# Designing a minibinder for a Streptomyces DUF4145 domain-containing protein

Target sequence: MTIGTTGNPAGGDDEQVRRLAAGSSNFGHLIGHEPLLVTLGCAAESYVHTDPHAAMVKARLFGEIMAKHLVTLVNVTVPGARQVDRINALTRAGVLVPQVGAWFEGIRTTGNRAVHEYYANVRAALQAVEACFRLGDWLHRSLDQTDTTHRVFLAPAPPSA

Starting minibinder: MSEEIEEYIMDALDELNAELWYEIADSGLPEEDQAEAARKSADAYDEFVEDAKEAKSEEELEEAKEKYREKLEEIREEVREKQRRYRRRR

Structure prediction before any mutation:
């Protein structure tokens, strides 16, 4: 999956993102805001059980892309290059309520305290993907106030069960 | 800034910062009180980064981290004090 591609409205990559969006109740609605968020969210949820470390990497990228997108949308000056700098600048600007800041921070730290236990890593990956879902739902509600859909996180099922 | 200082800062953030965000968010306080605590946390982080950049020894880095921890604990105590007051008022 190619990450970071933008501005290609007529290519096969655009069609692939539309297919991902159609198949994801957790992230598909973000396609009109930032298609990269759909790609990263869908990748994260697809890896939760088969490669929870990869899922957590995708979730961290999701958080970074969303924060960068918000910084651009609201034209906030960020004094450093870290995700914490972006979260703090958005907080000082009044863009984030503290719950949203907590979701961003939880995503940023996912996987930093690596454990050698598969089920603990799956649990951490699920938590990170759910936080990505909650961030995405919050962003969508903030930008499209006509959509009053109440969205519920659908945890990805294990592939063999 | 050296990679060692960057890694030290990131390790301290992972240890100290995330728990406070969740505590603020779950506090039940009015939004303005939660926002104030989050802004104080951001200020504490900025000061820690400046102290860490200026540190000239491992001892000065650890002093900066301990100062940061103490500031975050003060914020946590303020949140708990406000929680007790708001619960009494109902």
């Amino acid at each position: 999956m190619t990450i970071g591609t933008t501005g290609n409205p007529a290519g096969g990559d655009d069609e692939q993102v539309r297919r991902l969006a159609a198949g994801s109740s957790n992230f598909g609605h973000l396609i009109g805001h930032e298609p990269l968020l759909v790609t990263l969210g869908c990748a994260a949820e697809s890896y939760v059980h088969t490669d929870p470390h990869a899922a957590m990497v995708k979730a961290r990228l999701f958080g970074e892309i969303m924060a960068k997108h918000l910084v651009t949308l609201v034209n906030v000056t960020v004094p450093g290059a870290r995700q914490v700098d972006r979260i703090n600048a958005l907080t000082r600007a009044g863009v984030l309520v503290p719950q949203v800041g907590a979701w961003f921070e939880g995503i940023r730290t996912t996987g930093n305290r690596a454990v050698h236990e598969y089920y603990a890593n799956v649990r951490a990956a699920l938590q990170a993907v759910e936080a990505c879902f909650r961030l995405g739902d919050w962003l969508h509600r903030s930008l499209d106030q006509t959509d009053t859909t109440h969205r519920v996180f659908l945890a990805p099922a294990p592939p063999s069960a | 800034m050296s990679e060692e200082i960057e890694e030290y800062i990131m390790d301290a953030l992972d240890e100290l910062n995330a728990e406070l965000w969740y505590e603020i968010a779950d506090s039940g306080l009015p939004e303005e009180d939660q926002a104030e605590a989050a802004r104080k946390s951001a200020d504490a982080y900025d000061e820690f980064v400046e102290d860490a950049k200026e540190a000239k020894s491992e001892e000065e880095l650890e002093e900066a981290k301990e100062k940061y921890r103490e500031k975050l604990e003060e914020i946590r105590e303020e949140v708990r004090e406000k929680q007790r007051r708001y619960r009494r008022r109902r």

Every structure and outcome here is computed rather than measured, with binding judged from how the modelled interfaces score.

## Around the target's Gln99 and Arg92

What happens when Ala25→His is made in the binder's first helix? Predicted affinity is lower. The alanine rests against the target's Gln99, whereas the histidine variant cannot be placed on the target with confidence. A ring may be too bulky for a spot that suits a methyl group. The starting design remains the running best.

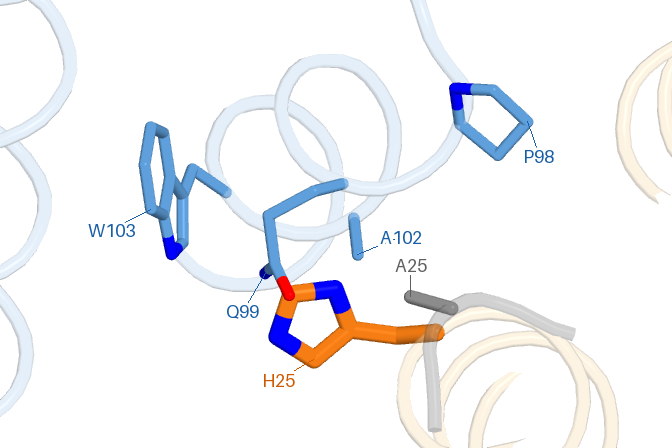
Ala25→His overlaid on the earlier pose near the target's Pro98, Gln99, Ala102 and Trp103, with the old side chain gray, the new one orange and target residues blue. In every panel, a dashed line is a polar contact in that particular model; the description keeps to bonds found in a majority of the models.

How does Asp46→Lys, in the second helix, fare? It gives a far poorer predicted binder. Asp46 forms a salt bridge with the target's Arg92, and with lysine no dependable binding mode emerges. Replacing an attraction with two neighboring positive charges is a likely cause, and the aspartate stays.

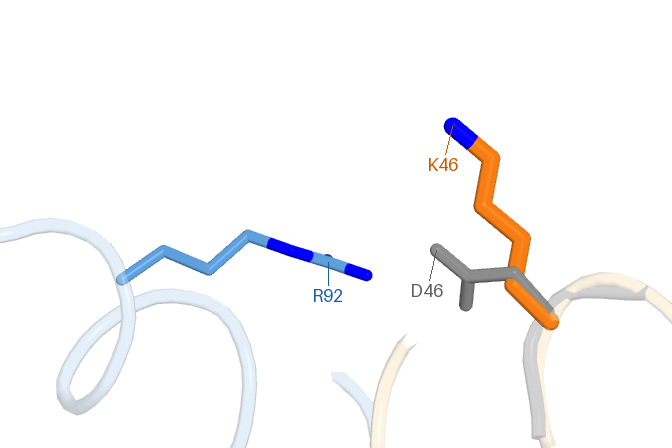
Asp46→Lys overlaid on the earlier pose, with the target's Arg92.

## Along the binder's second helix

And Tyr45→Ile, one position earlier? The modelled interaction gets much weaker. The tyrosine lies against the target's Val84, while the isoleucine variant has no reliable pose. Isoleucine can make nonpolar contacts too, but it lacks the tyrosine's reach, ring and hydroxyl, and this round cannot tell which matters. The mutation is dropped.

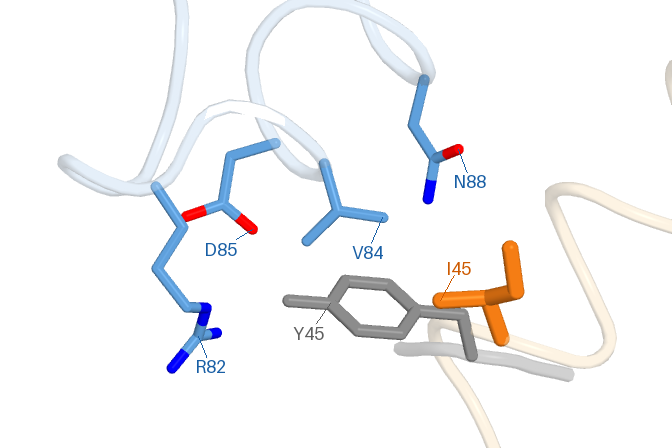
Tyr45→Ile with the target's Arg82, Val84, Asp85 and Asn88.

What does the calculation make of Ala35→Gln? It favors the mutation, which becomes part of the running best. Alanine only grazes the target's Pro98. Glutamine settles against that proline and hydrogen-bonds to the backbone of the target's Leu96. A longer side chain with an amide tip seems well suited to reaching this loop, enough to outweigh a lost contact between the binder's Ala18 and the target's Glu105.

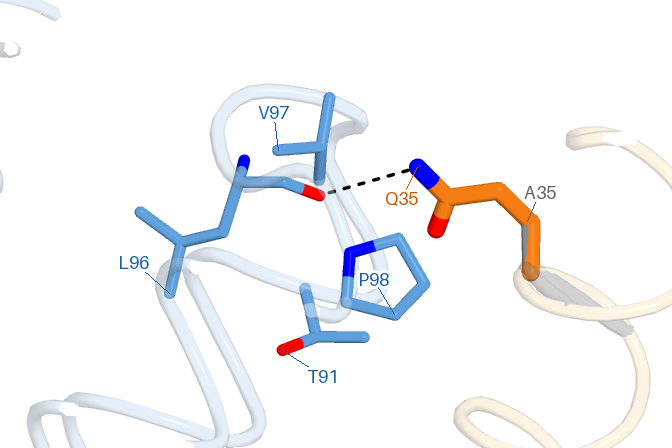
Ala35→Gln with the target's Thr91, Leu96, Val97 and Pro98.

With Gln35 in place, what comes of Tyr45→Phe? Predicted affinity is far lower, so tyrosine is retained. In the running best, Tyr45 both touches the target's Val84 and hydrogen-bonds to its Asp85. Phenylalanine removes only the hydroxyl, yet the complex can no longer be modelled confidently. Since isoleucine also lacks that group, both results suggest that nonpolar contact alone is insufficient here.

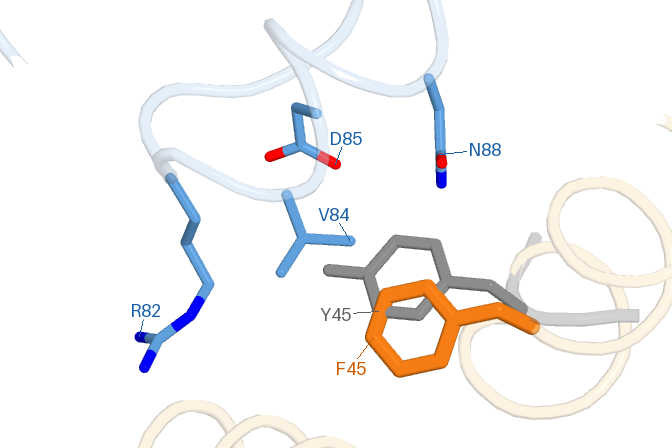
Tyr45→Phe overlaid on the earlier pose, with the target's Arg82, Val84, Asp85 and Asn88.

Further along the helix, does Glu54→Asn make a difference? The modelled interaction is about the same. Neither side chain keeps a steady contact with the target, which probably explains why the charge is dispensable. The binder's Trp21 picks up a contact with the target's Ile87, without a clear benefit, and the running best is unchanged.

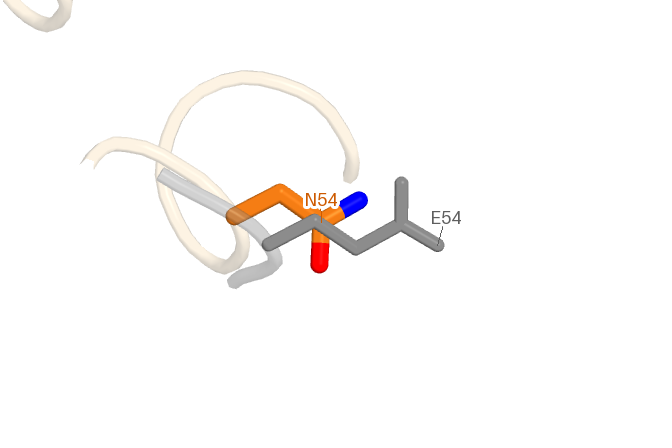
Glu54→Asn, with no target residue close enough to be drawn.

Where does Ala42→Asn leave the design? It is strongly disfavored by the calculation and is discarded. Ala42 nestles against the target's Asn88, and its backbone accepts a hydrogen bond from the target's Arg92. With asparagine, the binder's placement becomes uncertain. A backbone bond requires the helix to come close, and a larger side chain may prevent that approach.

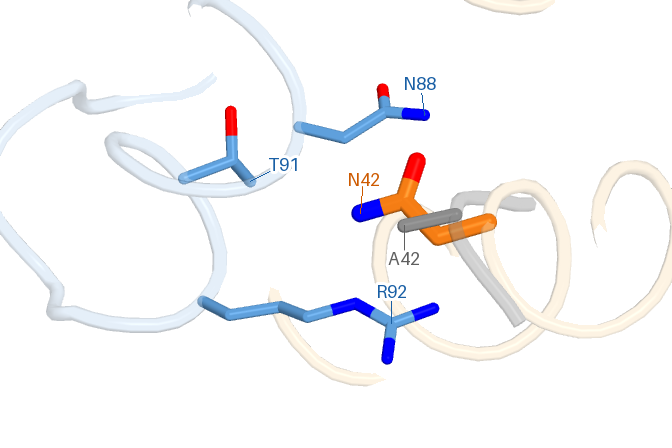
Ala42→Asn with the target's Asn88, Thr91 and Arg92.

What about the same substitution a turn earlier, Ala38→Asn? This variant, too, is a much poorer predicted binder. Ala38 only brushes the target's Thr91, yet replacing it leaves no trustworthy pose. So light a contact does not explain the loss. Asparagine might crowd the interface, or unsettle the helix, which it supports less well than alanine. Ala38 stays.

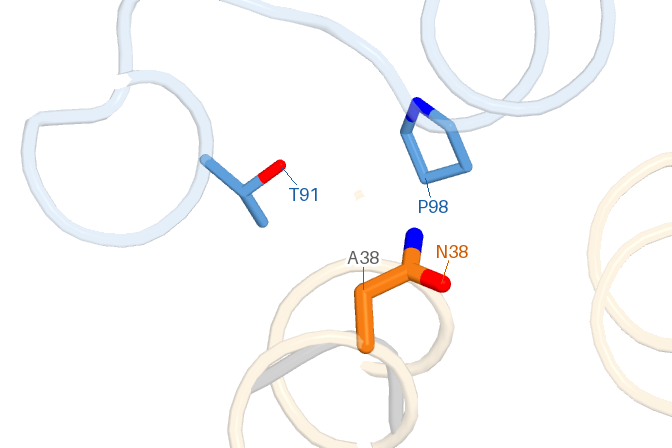
Ala38→Asn overlaid on the earlier pose, with the target's Thr91 and Pro98.

## The nonpolar side chains of the first helix

What follows from Ile24→Val? The modelled interaction gets stronger, and valine joins Gln35 in the running best. Both side chains touch the target's Pro98, while elsewhere the binder's Arg39 comes to rest against the target's Arg92. Removing one carbon may let the helices seat a little differently, though the local contacts offer no clear explanation.

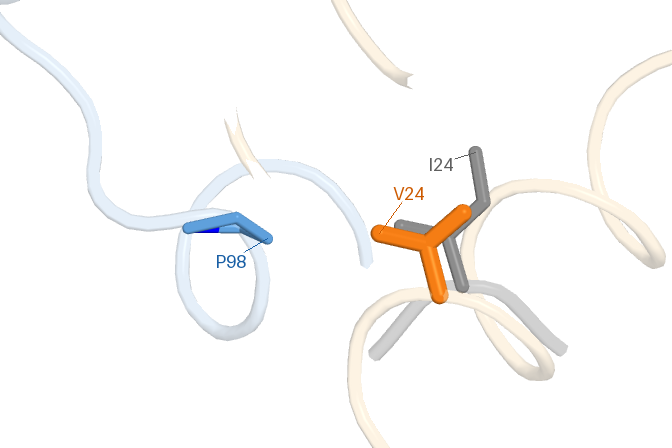
Ile24→Val with the target's Pro98.

How does the design respond to Leu13→Asp? Predicted affinity drops steeply. Leucine lies against the target's Val84 and Arg108, and the aspartate variant finds no convincing pose. An acid near an arginine can look attractive, but arginine also has a hydrocarbon stem. This site appears to need nonpolar cover that a short, charged group cannot give, so leucine is kept.

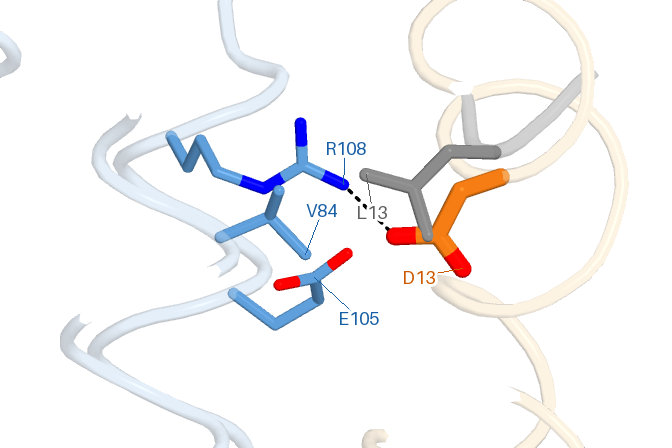
Leu13→Asp with the target's Val84, Glu105 and Arg108.

What is the effect of Trp21→Thr? The calculation disfavors it heavily. The tryptophan spreads across the target's Pro98, Gly101, Ala102 and Glu105, and without it the docking is uncertain. Small residues such as glycine and alanine leave room on a helix surface for a broad ring. Threonine presumably leaves that space unfilled, and the running best keeps Trp21.

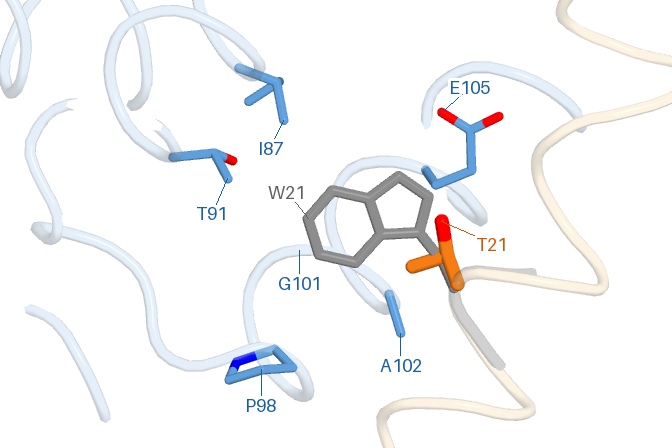
Trp21→Thr overlaid on the earlier pose, with the target's Ile87, Thr91, Pro98, Gly101, Ala102 and Glu105.

## The third helix and the Arg92 site

Does the charge reversal Arg85→Glu, in the binder's third helix, matter? Predicted affinity is essentially unchanged. Neither residue makes a lasting contact with the target, so the charge here seems to have little bearing on the interface. The mutation is not carried forward.

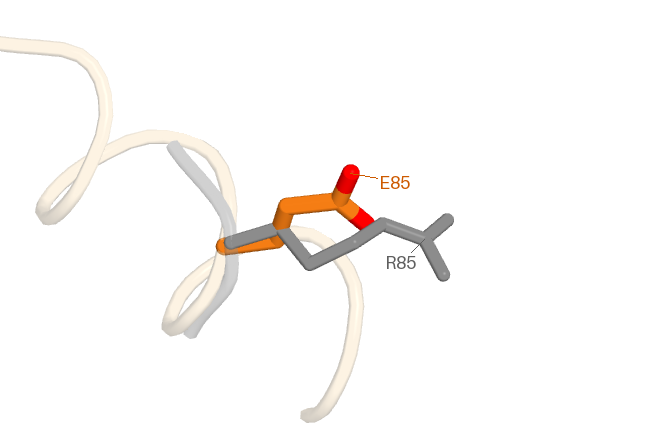
Arg85→Glu, with no target residue near enough to be shown.

Back on the second helix, what does Ala42→Trp do? It makes a far poorer predicted binder and is set aside. The snug fit of alanine against the target's Asn88 and Arg92 gives way to an unreliable pose. Polar asparagine and aromatic tryptophan have little in common except being larger than alanine, which points to size as the constraint.

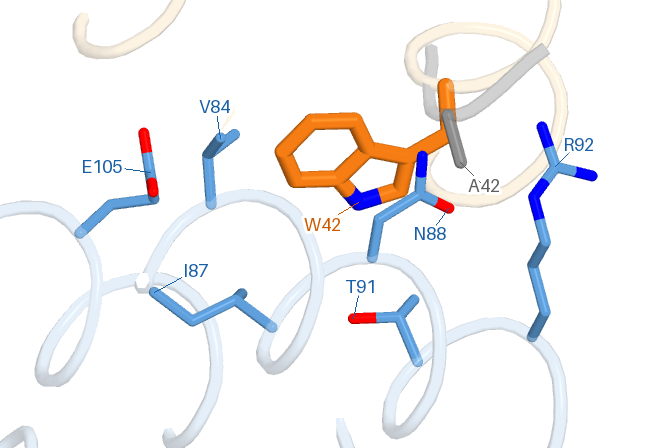
Ala42→Trp with the target's Val84, Ile87, Asn88, Thr91, Arg92 and Glu105.

Next door, how does Asp43→Tyr turn out? The modelled interaction becomes much weaker. Aspartate forms a salt bridge with the target's Arg92, while tyrosine merely leans on that arginine. The binder's Trp21 also gains a contact with the target's Thr91. Aromatic rings often pair well with arginine, but here these contacts apparently cannot replace the charge pair. Asp43 remains.

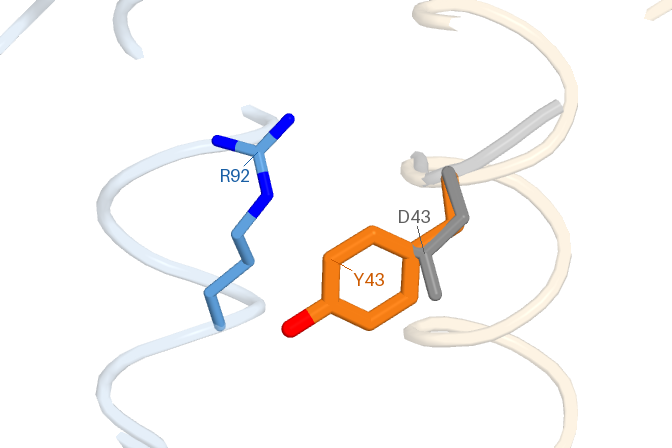
Asp43→Tyr with the target's Arg92.

And what of Asp46→Glu? Predicted affinity is much lower, and the running best stands. Glutamate keeps the negative charge, yet the pose that holds the salt bridge to the target's Arg92 is no longer predicted with confidence. Charge alone therefore cannot account for this position. Glutamate and lysine are both longer than aspartate, suggesting that the site needs an acid with just the right reach.

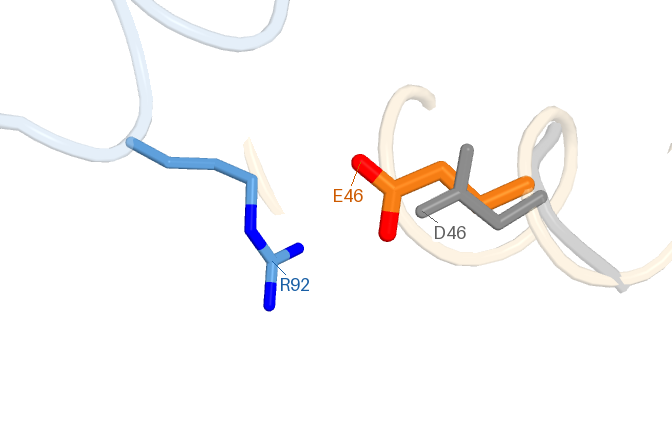
Asp46→Glu with the target's Arg92.

## The first helix beside Arg82 and Glu105

What does Met10→Asp bring? The result is a better predicted binder, and it becomes the running best. Methionine simply rests against the target's Arg82, whereas aspartate forms a salt bridge with it. Nearby, the binder's Glu6 adds a backbone hydrogen bond with Arg82, and its Ile9 moves into contact with the same arginine.

The binder's Leu13 trades its nonpolar contact with the target's Arg108 for a backbone hydrogen bond, and the binder's Arg39 loses touch with the target's Arg92. The new charge pair is the likeliest source of the gain. The contrast with Leu13→Asp is useful, because that position also has to cover the target's Val84.

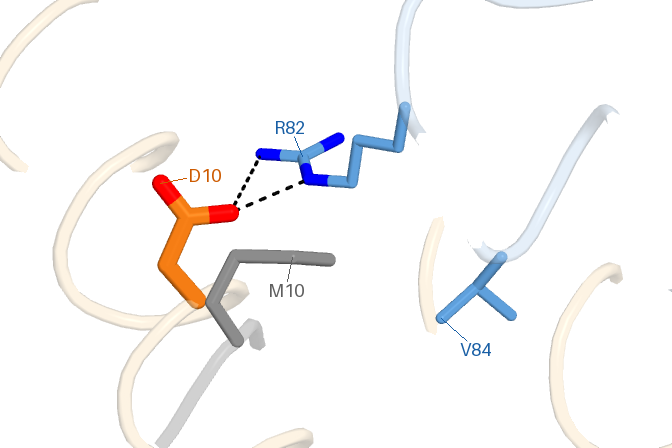
Met10→Asp with the target's Arg82 and Val84.

How does Asn17→Thr compare? It is disfavored by the calculation, so asparagine stays. Asn17 hydrogen-bonds to the target's Glu105, and threonine bonds to both Glu105 and Arg108. However, a backbone hydrogen bond from the binder's Ala18 to Glu105 disappears. The branched threonine may shift the helix locally, so a new hydrogen bond need not improve the interface as a whole.

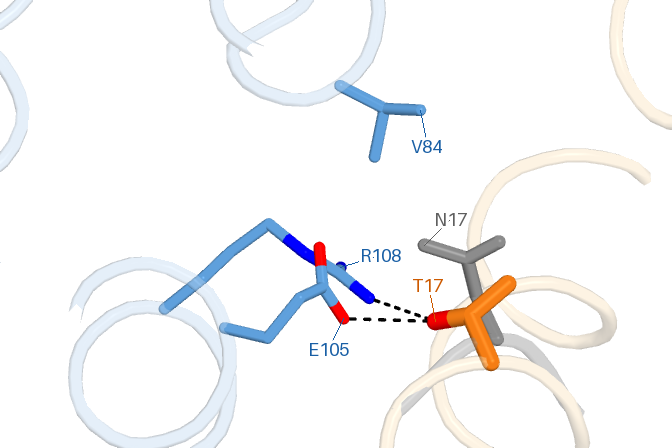
Asn17→Thr with the target's Val84, Glu105 and Arg108.

## What this target wants from a binder

The best design overall carries Met10→Asp/Ile24→Val/Ala35→Gln. It is a far better predicted binder than the starting design, and its interface is modelled with confidence.

Final minibinder: MSEEIEEYIDDALDELNAELWYEVADSGLPEEDQQEAARKSADAYDEFVEDAKEAKSEEELEEAKEKYREKLEEIREEVREKQRRYRRRR

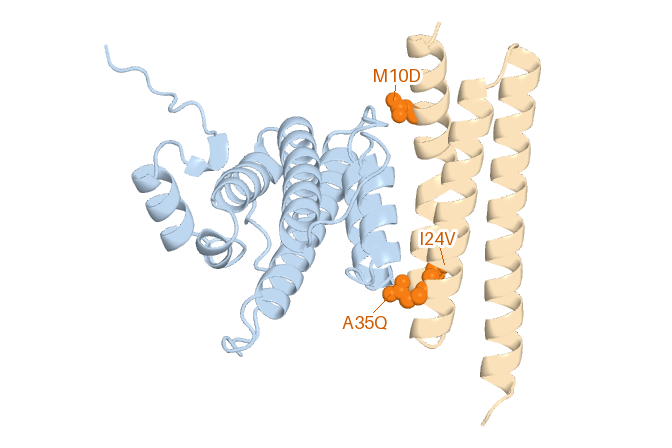
The whole final complex, with the target pale blue, the binder pale orange and the side chains that differ from the start as orange spheres.

The predictions favor acids facing the target's arginines. The binder's Glu6 and Asp10 pair with Arg82, its Asp14 with Arg108, and its Asp43 and Asp46 with Arg92, although Glu6 and Asp14 are untested by mutation. At position 46, aspartate is preferred even to glutamate, despite sitting near the like charge of the target's Asp85.

Among these charge pairs, the calculation favors a nonpolar Leu13 against the target's Val84 and a broad Trp21 over its Pro98 to Glu105 stretch. Tyr45, with its hydroxyl, serves the target's Val84 and Asp85, and Asn17 serves its Glu105. Around the target's Pro98, the preferred residues are a compact Val24 and a Gln35 that reaches the Leu96 backbone.

The predictions argue against enlarging the binder's Ala25, Ala38 or Ala42, putting an acid at position 13, shrinking Trp21, removing the Tyr45 hydroxyl or giving up either aspartate at the target's Arg92. The mutations tried at binder positions 54 and 85, away from the interface, make little predicted difference.